Researcher: The site on this target, a domain-containing protein annotated as a type III secretion inner membrane component from Alkalispirochaeta, mixes greasy side chains with acidic and basic ones. How does a small helical binder cover the hydrophobic parts while satisfying the charges beside them?

The target sequence is MDPSWKVCPVCIAPVVGWLVWQKNGIPRQVFTLHEGRSVIGCGADCEVRLRGEGVARQHAQIVFSGSTARITKLSESAALTVNFEETASAPLIDGDLLKIGEEDFKFKCL

The starting 83-residue minibinder is SYYLALVARLFSPKEWQEVQKVLYRTFRALRMAGVRSVLRIRSDLRANLRKKLPGLSEVQIEAAINLLMEQNADEIAAMENAQ

Modeller: It presents helices 2 and 4 to the target's strands and loops. Every structure and outcome here is a computed view of the interface, not a laboratory measurement.

Researcher: In binder helix 2, Gln20 rests on target Phe84, while Arg31 touches target Ile93 and hydrogen-bonds to the Asp94 backbone. What does Gln20Trp/Arg31Tyr do to binding?

Modeller: It greatly weakens predicted binding, leaving no reliable pose. Tryptophan may be too bulky, and tyrosine may miss the backbone bond, but the effects can't be separated.

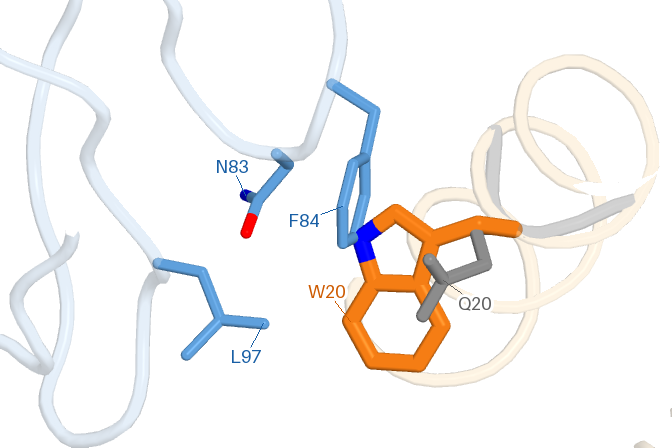
Gln20Trp overlaid on the earlier pose near target Asn83, Phe84 and Leu97, with the old side chain gray, the new one orange and target residues blue. These views use one predicted model apiece and draw its polar contacts as dashes; the text goes by what most predictions agree on, which may be fewer bonds.

Researcher: Binder Tyr24 lies against target Asn83, Phe84 and Leu97. Binder Arg28 contacts Ile93, salt-bridges to Asp96 and hydrogen-bonds to the Pro91 backbone. Is Tyr24Asn/Arg28Asn a stronger binder than the running best, or a weaker one?

Modeller: A much weaker one in the prediction, with no dependable placement. Short, neutral asparagines probably replace neither the ring's surface nor arginine's reach and charge.

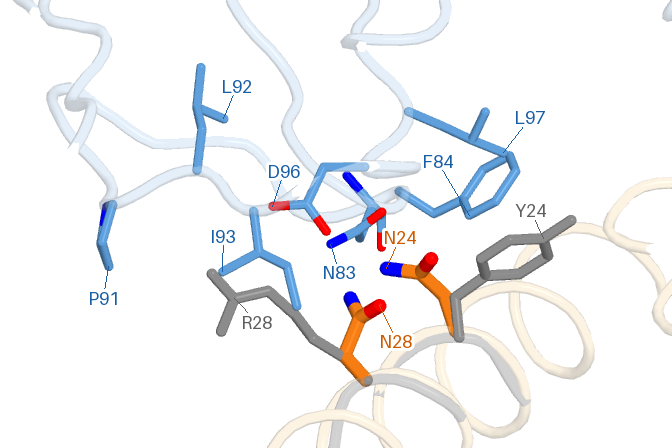
Tyr24Asn/Arg28Asn overlaid on the earlier pose, with target residues including Phe84, Pro91, Asp96 and Leu97.

Researcher: Binder Gln17, in helix 2, has no lasting contact. Glu75, in helix 4, sits on target Gly95 near Asp94 and forms salt bridges with Lys106 and Lys108. Good or bad for binding: Gln17Leu/Glu75Lys?

Modeller: Very bad, as modelled, and the docking becomes uncertain. I suspect the charge reversal, which would face target lysines with another lysine, though this pair can't establish that.

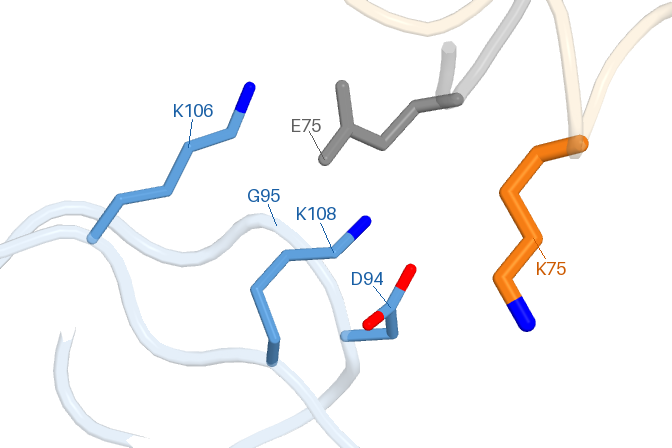
Glu75Lys beside target Asp94, Gly95, Lys106 and Lys108.

Researcher: Binder Arg25, in helix 2, forms a salt bridge with target Glu85. Can Gln17Gly/Arg25Tyr be regarded as beneficial for engaging the target?

Modeller: No, it is predicted to be highly detrimental, with no trustworthy complex. Tyrosine can't supply that salt bridge and glycine tends to loosen helices, so either could contribute.

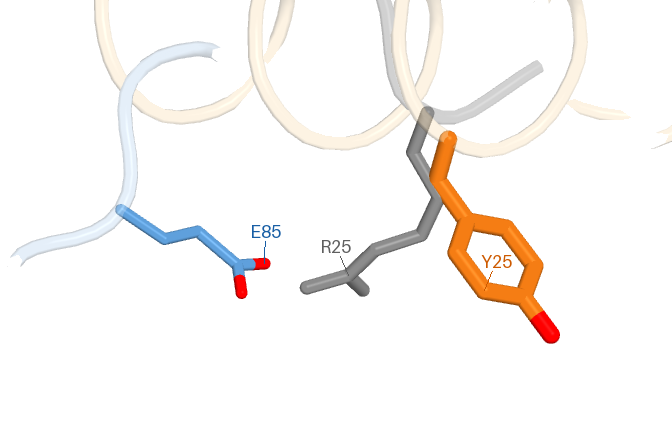
Arg25Tyr beside target Glu85.

Researcher: Binder Arg31 meets target Ile93 and the Asp94 backbone, whereas Glu62, in helix 4, has no steady partner. Does Arg31Lys/Glu62Asp compromise recognition?

Modeller: No, predicted recognition improves, and this becomes the running best. Lys31 keeps arginine's contacts and Asp62 gains none, so the contacts don't explain the improvement or show which mutation is responsible.

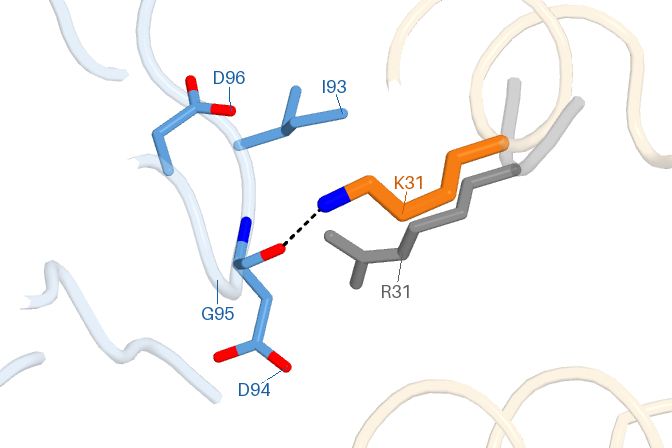
Arg31Lys beside target Ile93, Asp94, Gly95 and Asp96.

Researcher: Binder Lys21, in helix 2, leans on target Phe84, and Asn72, in helix 4, grazes Gly95 and Lys106. Would you estimate that Lys21Met/Asn72Ser improves, impairs or maintains binding?

Modeller: It likely impairs binding. Met21 still meets Phe84, while Ser72 only brushes Lys106. Losing a positive charge near target Glu85 might matter, as might the shorter side chain at 72.

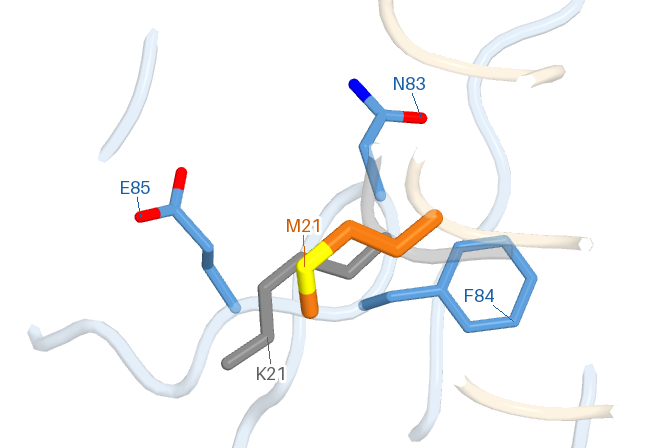
Lys21Met beside target Asn83, Phe84 and Glu85.

Researcher: Binder Gln20 touches target Phe84, and Lys31 now holds Ile93 and the Asp94 backbone. What does Gln20Trp/Lys31Phe do?

Modeller: It sharply weakens computed binding, and no convincing pose emerges. Phenylalanine's side chain can't donate a hydrogen bond, but with tryptophan again at 20, the cause remains ambiguous.

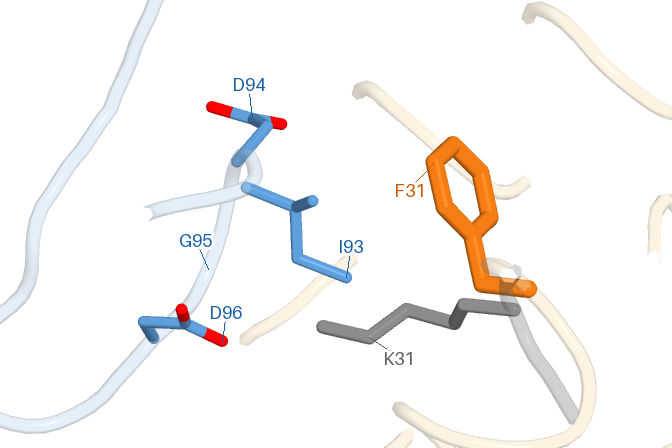
Lys31Phe beside target Ile93, Asp94, Gly95 and Asp96.

Researcher: Binder Met32, in helix 2, covers target Ile93, and Glu75 pairs with Lys106 and Lys108. Is Met32Phe/Glu75Phe stronger or weaker than the running best?

Modeller: Far weaker, by prediction. Neither phenylalanine keeps a stable contact. Binder Asp74 picks up a salt bridge to Lys108, which apparently can't make up for the lost packing and charge pairing.

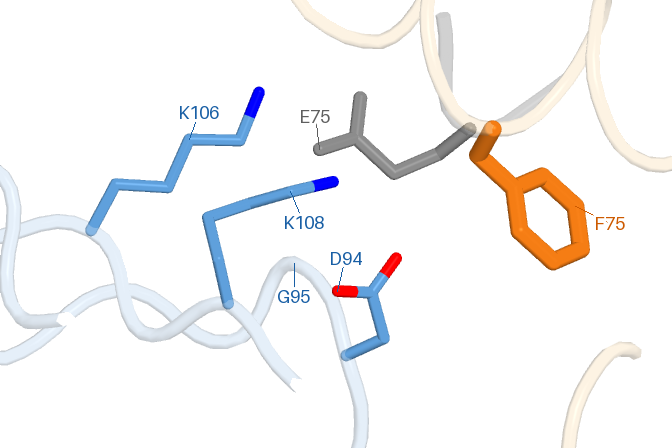
Glu75Phe beside target Asp94, Gly95, Lys106 and Lys108.

Researcher: Good or bad for binding: Gln20Tyr alone, where the binder's glutamine rests on target Phe84?

Modeller: Very bad, with no settled pose predicted. This single mutation suggests that a large ring doesn't fit here, which could also account for both Gln20Trp variants.

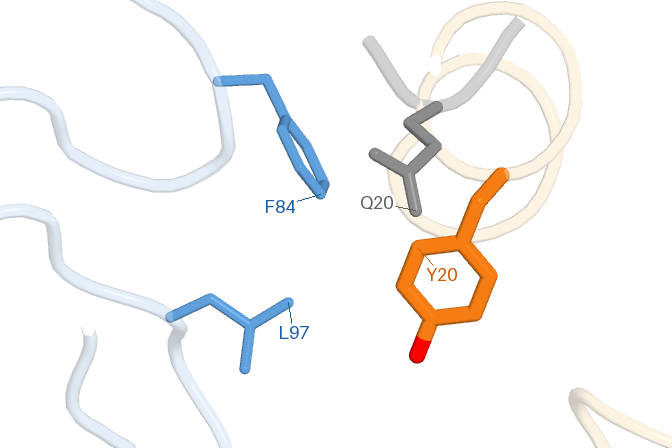
Gln20Tyr beside target Phe84 and Leu97.

Researcher: Can Gln17Leu alone, replacing a binder glutamine with no persistent contact, be regarded as beneficial?

Modeller: Yes, it is predicted to be beneficial and joins the running best. Leu17 reaches target Phe84, plausibly extending the hydrophobic cover over that ring. This also points to Glu75Lys as the trouble in the earlier pair.

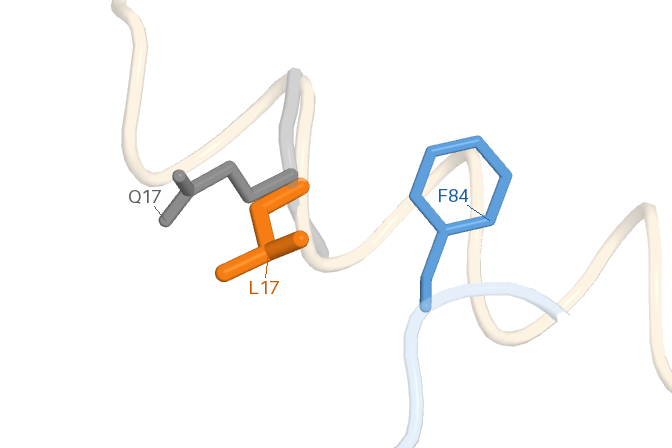
Gln17Leu beside target Phe84.

Researcher: Binder Arg28 links target Pro91, Ile93 and Asp96. Does Arg28Met compromise recognition?

Modeller: Yes, modelled recognition is severely compromised, and the binder has no clear position. Methionine offers a long greasy chain but no charged, hydrogen-bonding tip, so packing alone seems insufficient here.

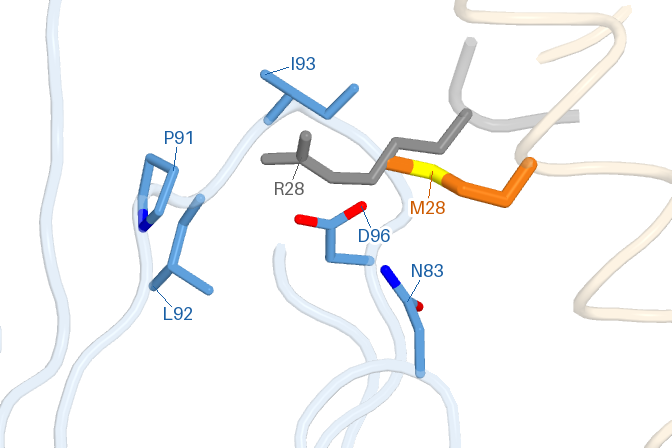
Arg28Met beside target Asn83, Pro91, Leu92, Ile93 and Asp96.

Researcher: Binder Leu4, in helix 1, just brushes the target's Asn24, and Leu53, in a binder loop, has no regular contact. What is your estimate for Leu4Ala/Leu53Phe?

Modeller: It likely maintains binding, so the running best stands. Neither new residue engages the target, and the faint Asn24 contact looks dispensable.

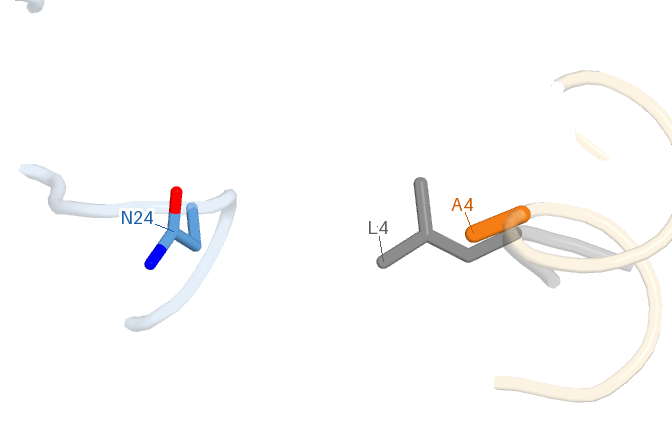
Leu4Ala near target Asn24.

Researcher: What does Gln20Phe/Arg28Val do, given that binder Gln20 meets target Phe84 and Arg28 meets Pro91, Ile93 and Asp96?

Modeller: It weakens predicted binding drastically, with no credible arrangement. A ring at 20 and an uncharged residue at 28 each resemble a damaging single mutation, so either might suffice.

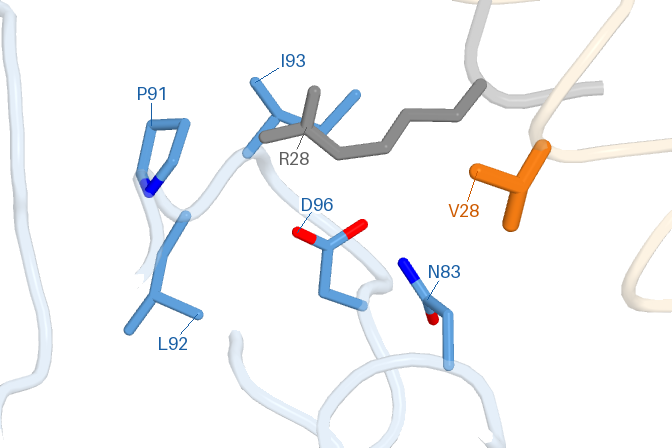
Arg28Val beside target Asn83, Pro91, Leu92, Ile93 and Asp96.

Researcher: In binder helix 1, Tyr2 has no sustained contact and Leu4 skims target Asn24. Is Tyr2Phe/Leu4Ala stronger or weaker than the running best?

Modeller: Neither. It is predicted to bind about equivalently and isn't kept. Both new residues stay clear of the target, suggesting these positions contribute little.

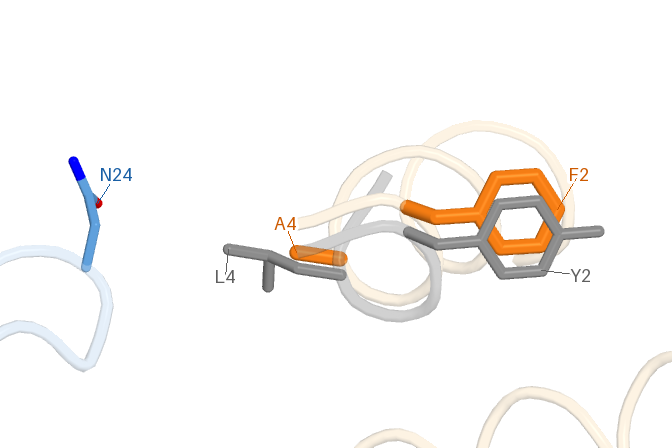
Tyr2Phe/Leu4Ala with target Asn24.

Researcher: Binder Glu80, in helix 4, has no steady target partner, and Leu4 still skims target Asn24. Good or bad: Leu4Ala/Glu80Arg?

Modeller: Good, in the prediction, and both mutations enter the running best. Neither residue makes a lasting contact, so the interface offers no direct explanation. Leu4Ala was in neutral pairs before, which hints at the charge change, but Glu80Arg isn't tested alone.

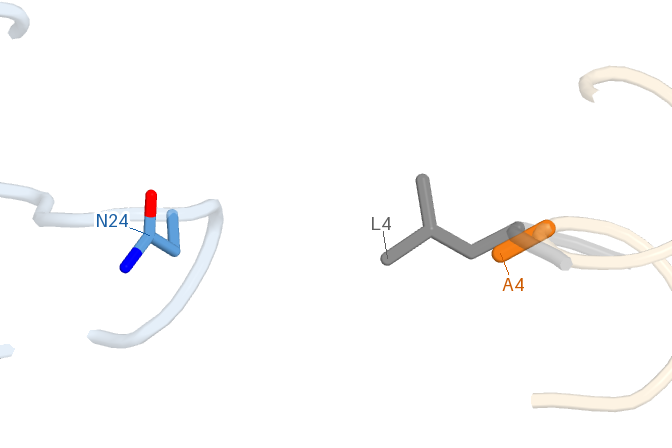
Leu4Ala near target Asn24.

Researcher: Binder Tyr24 lies against target Asn83, Phe84 and Leu97. Can Tyr24Phe be regarded as beneficial?

Modeller: No, it is computed to be strongly detrimental and isn't kept. Phe24 retains those neighbours and adds Asp96, while binder Lys21 loses contact with target Glu85. The hydroxyl seems to matter, although no hydrogen bond is identified for it and the contacts hardly explain so large a drop.

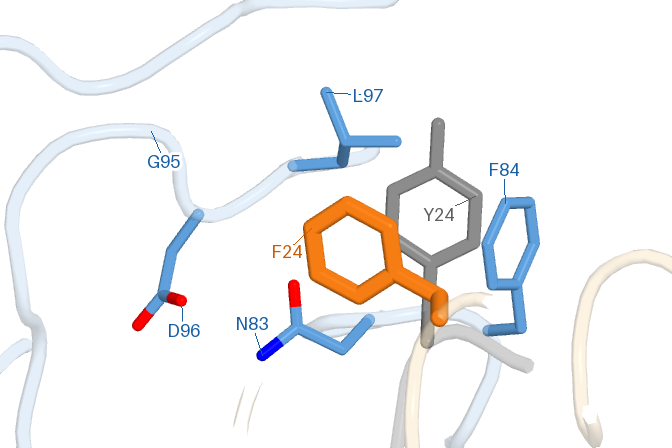
Tyr24Phe beside target Asn83, Phe84, Gly95, Asp96 and Leu97.

Researcher: Which design is best overall?

Modeller: The one carrying Leu4Ala/Gln17Leu/Arg31Lys/Glu62Asp/Glu80Arg. It has a confidently modelled interface and is predicted to bind far better than the start.

Its sequence is SYYAALVARLFSPKEWLEVQKVLYRTFRALKMAGVRSVLRIRSDLRANLRKKLPGLSEVQIDAAINLLMEQNADEIAAMRNAQ

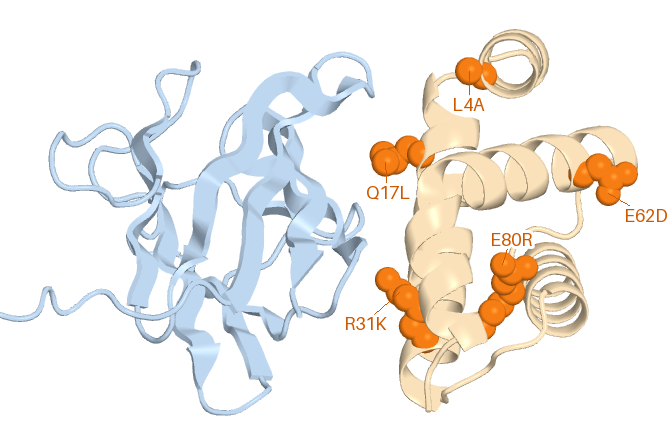
The whole final complex, with the target pale blue, the binder pale orange and side chains that differ from the start as orange spheres.

Researcher: What does this target want from a binder?

Modeller: The predictions favor helix 2 surrounding target Phe84 with Leu17, Gln20, Lys21 and Tyr24. Position 17 suits a hydrophobic side chain, 20 a slim one, and 24 tyrosine with its hydroxyl. Arg28 supplies the length and charge to reach Asp96 and the Pro91 backbone.

Other preferences rest on contacts and paired mutations, so they are less certain. They are a positive residue at 25 for target Glu85, lysine or arginine at 31 for the Asp94 backbone, and methionine at 32 against Ile93. On helix 4, the binder's Gln71 makes a backbone hydrogen bond with target Lys106, and an acid at 75 pairs with Lys106 and Lys108.

The predictions disfavor aromatic rings at 20, uncharged replacements at 28, removing the Tyr24 hydroxyl and, probably, losing the acid at 75. They favor adding hydrophobic contact at the edge of the Phe84 patch while leaving the charge pairs intact.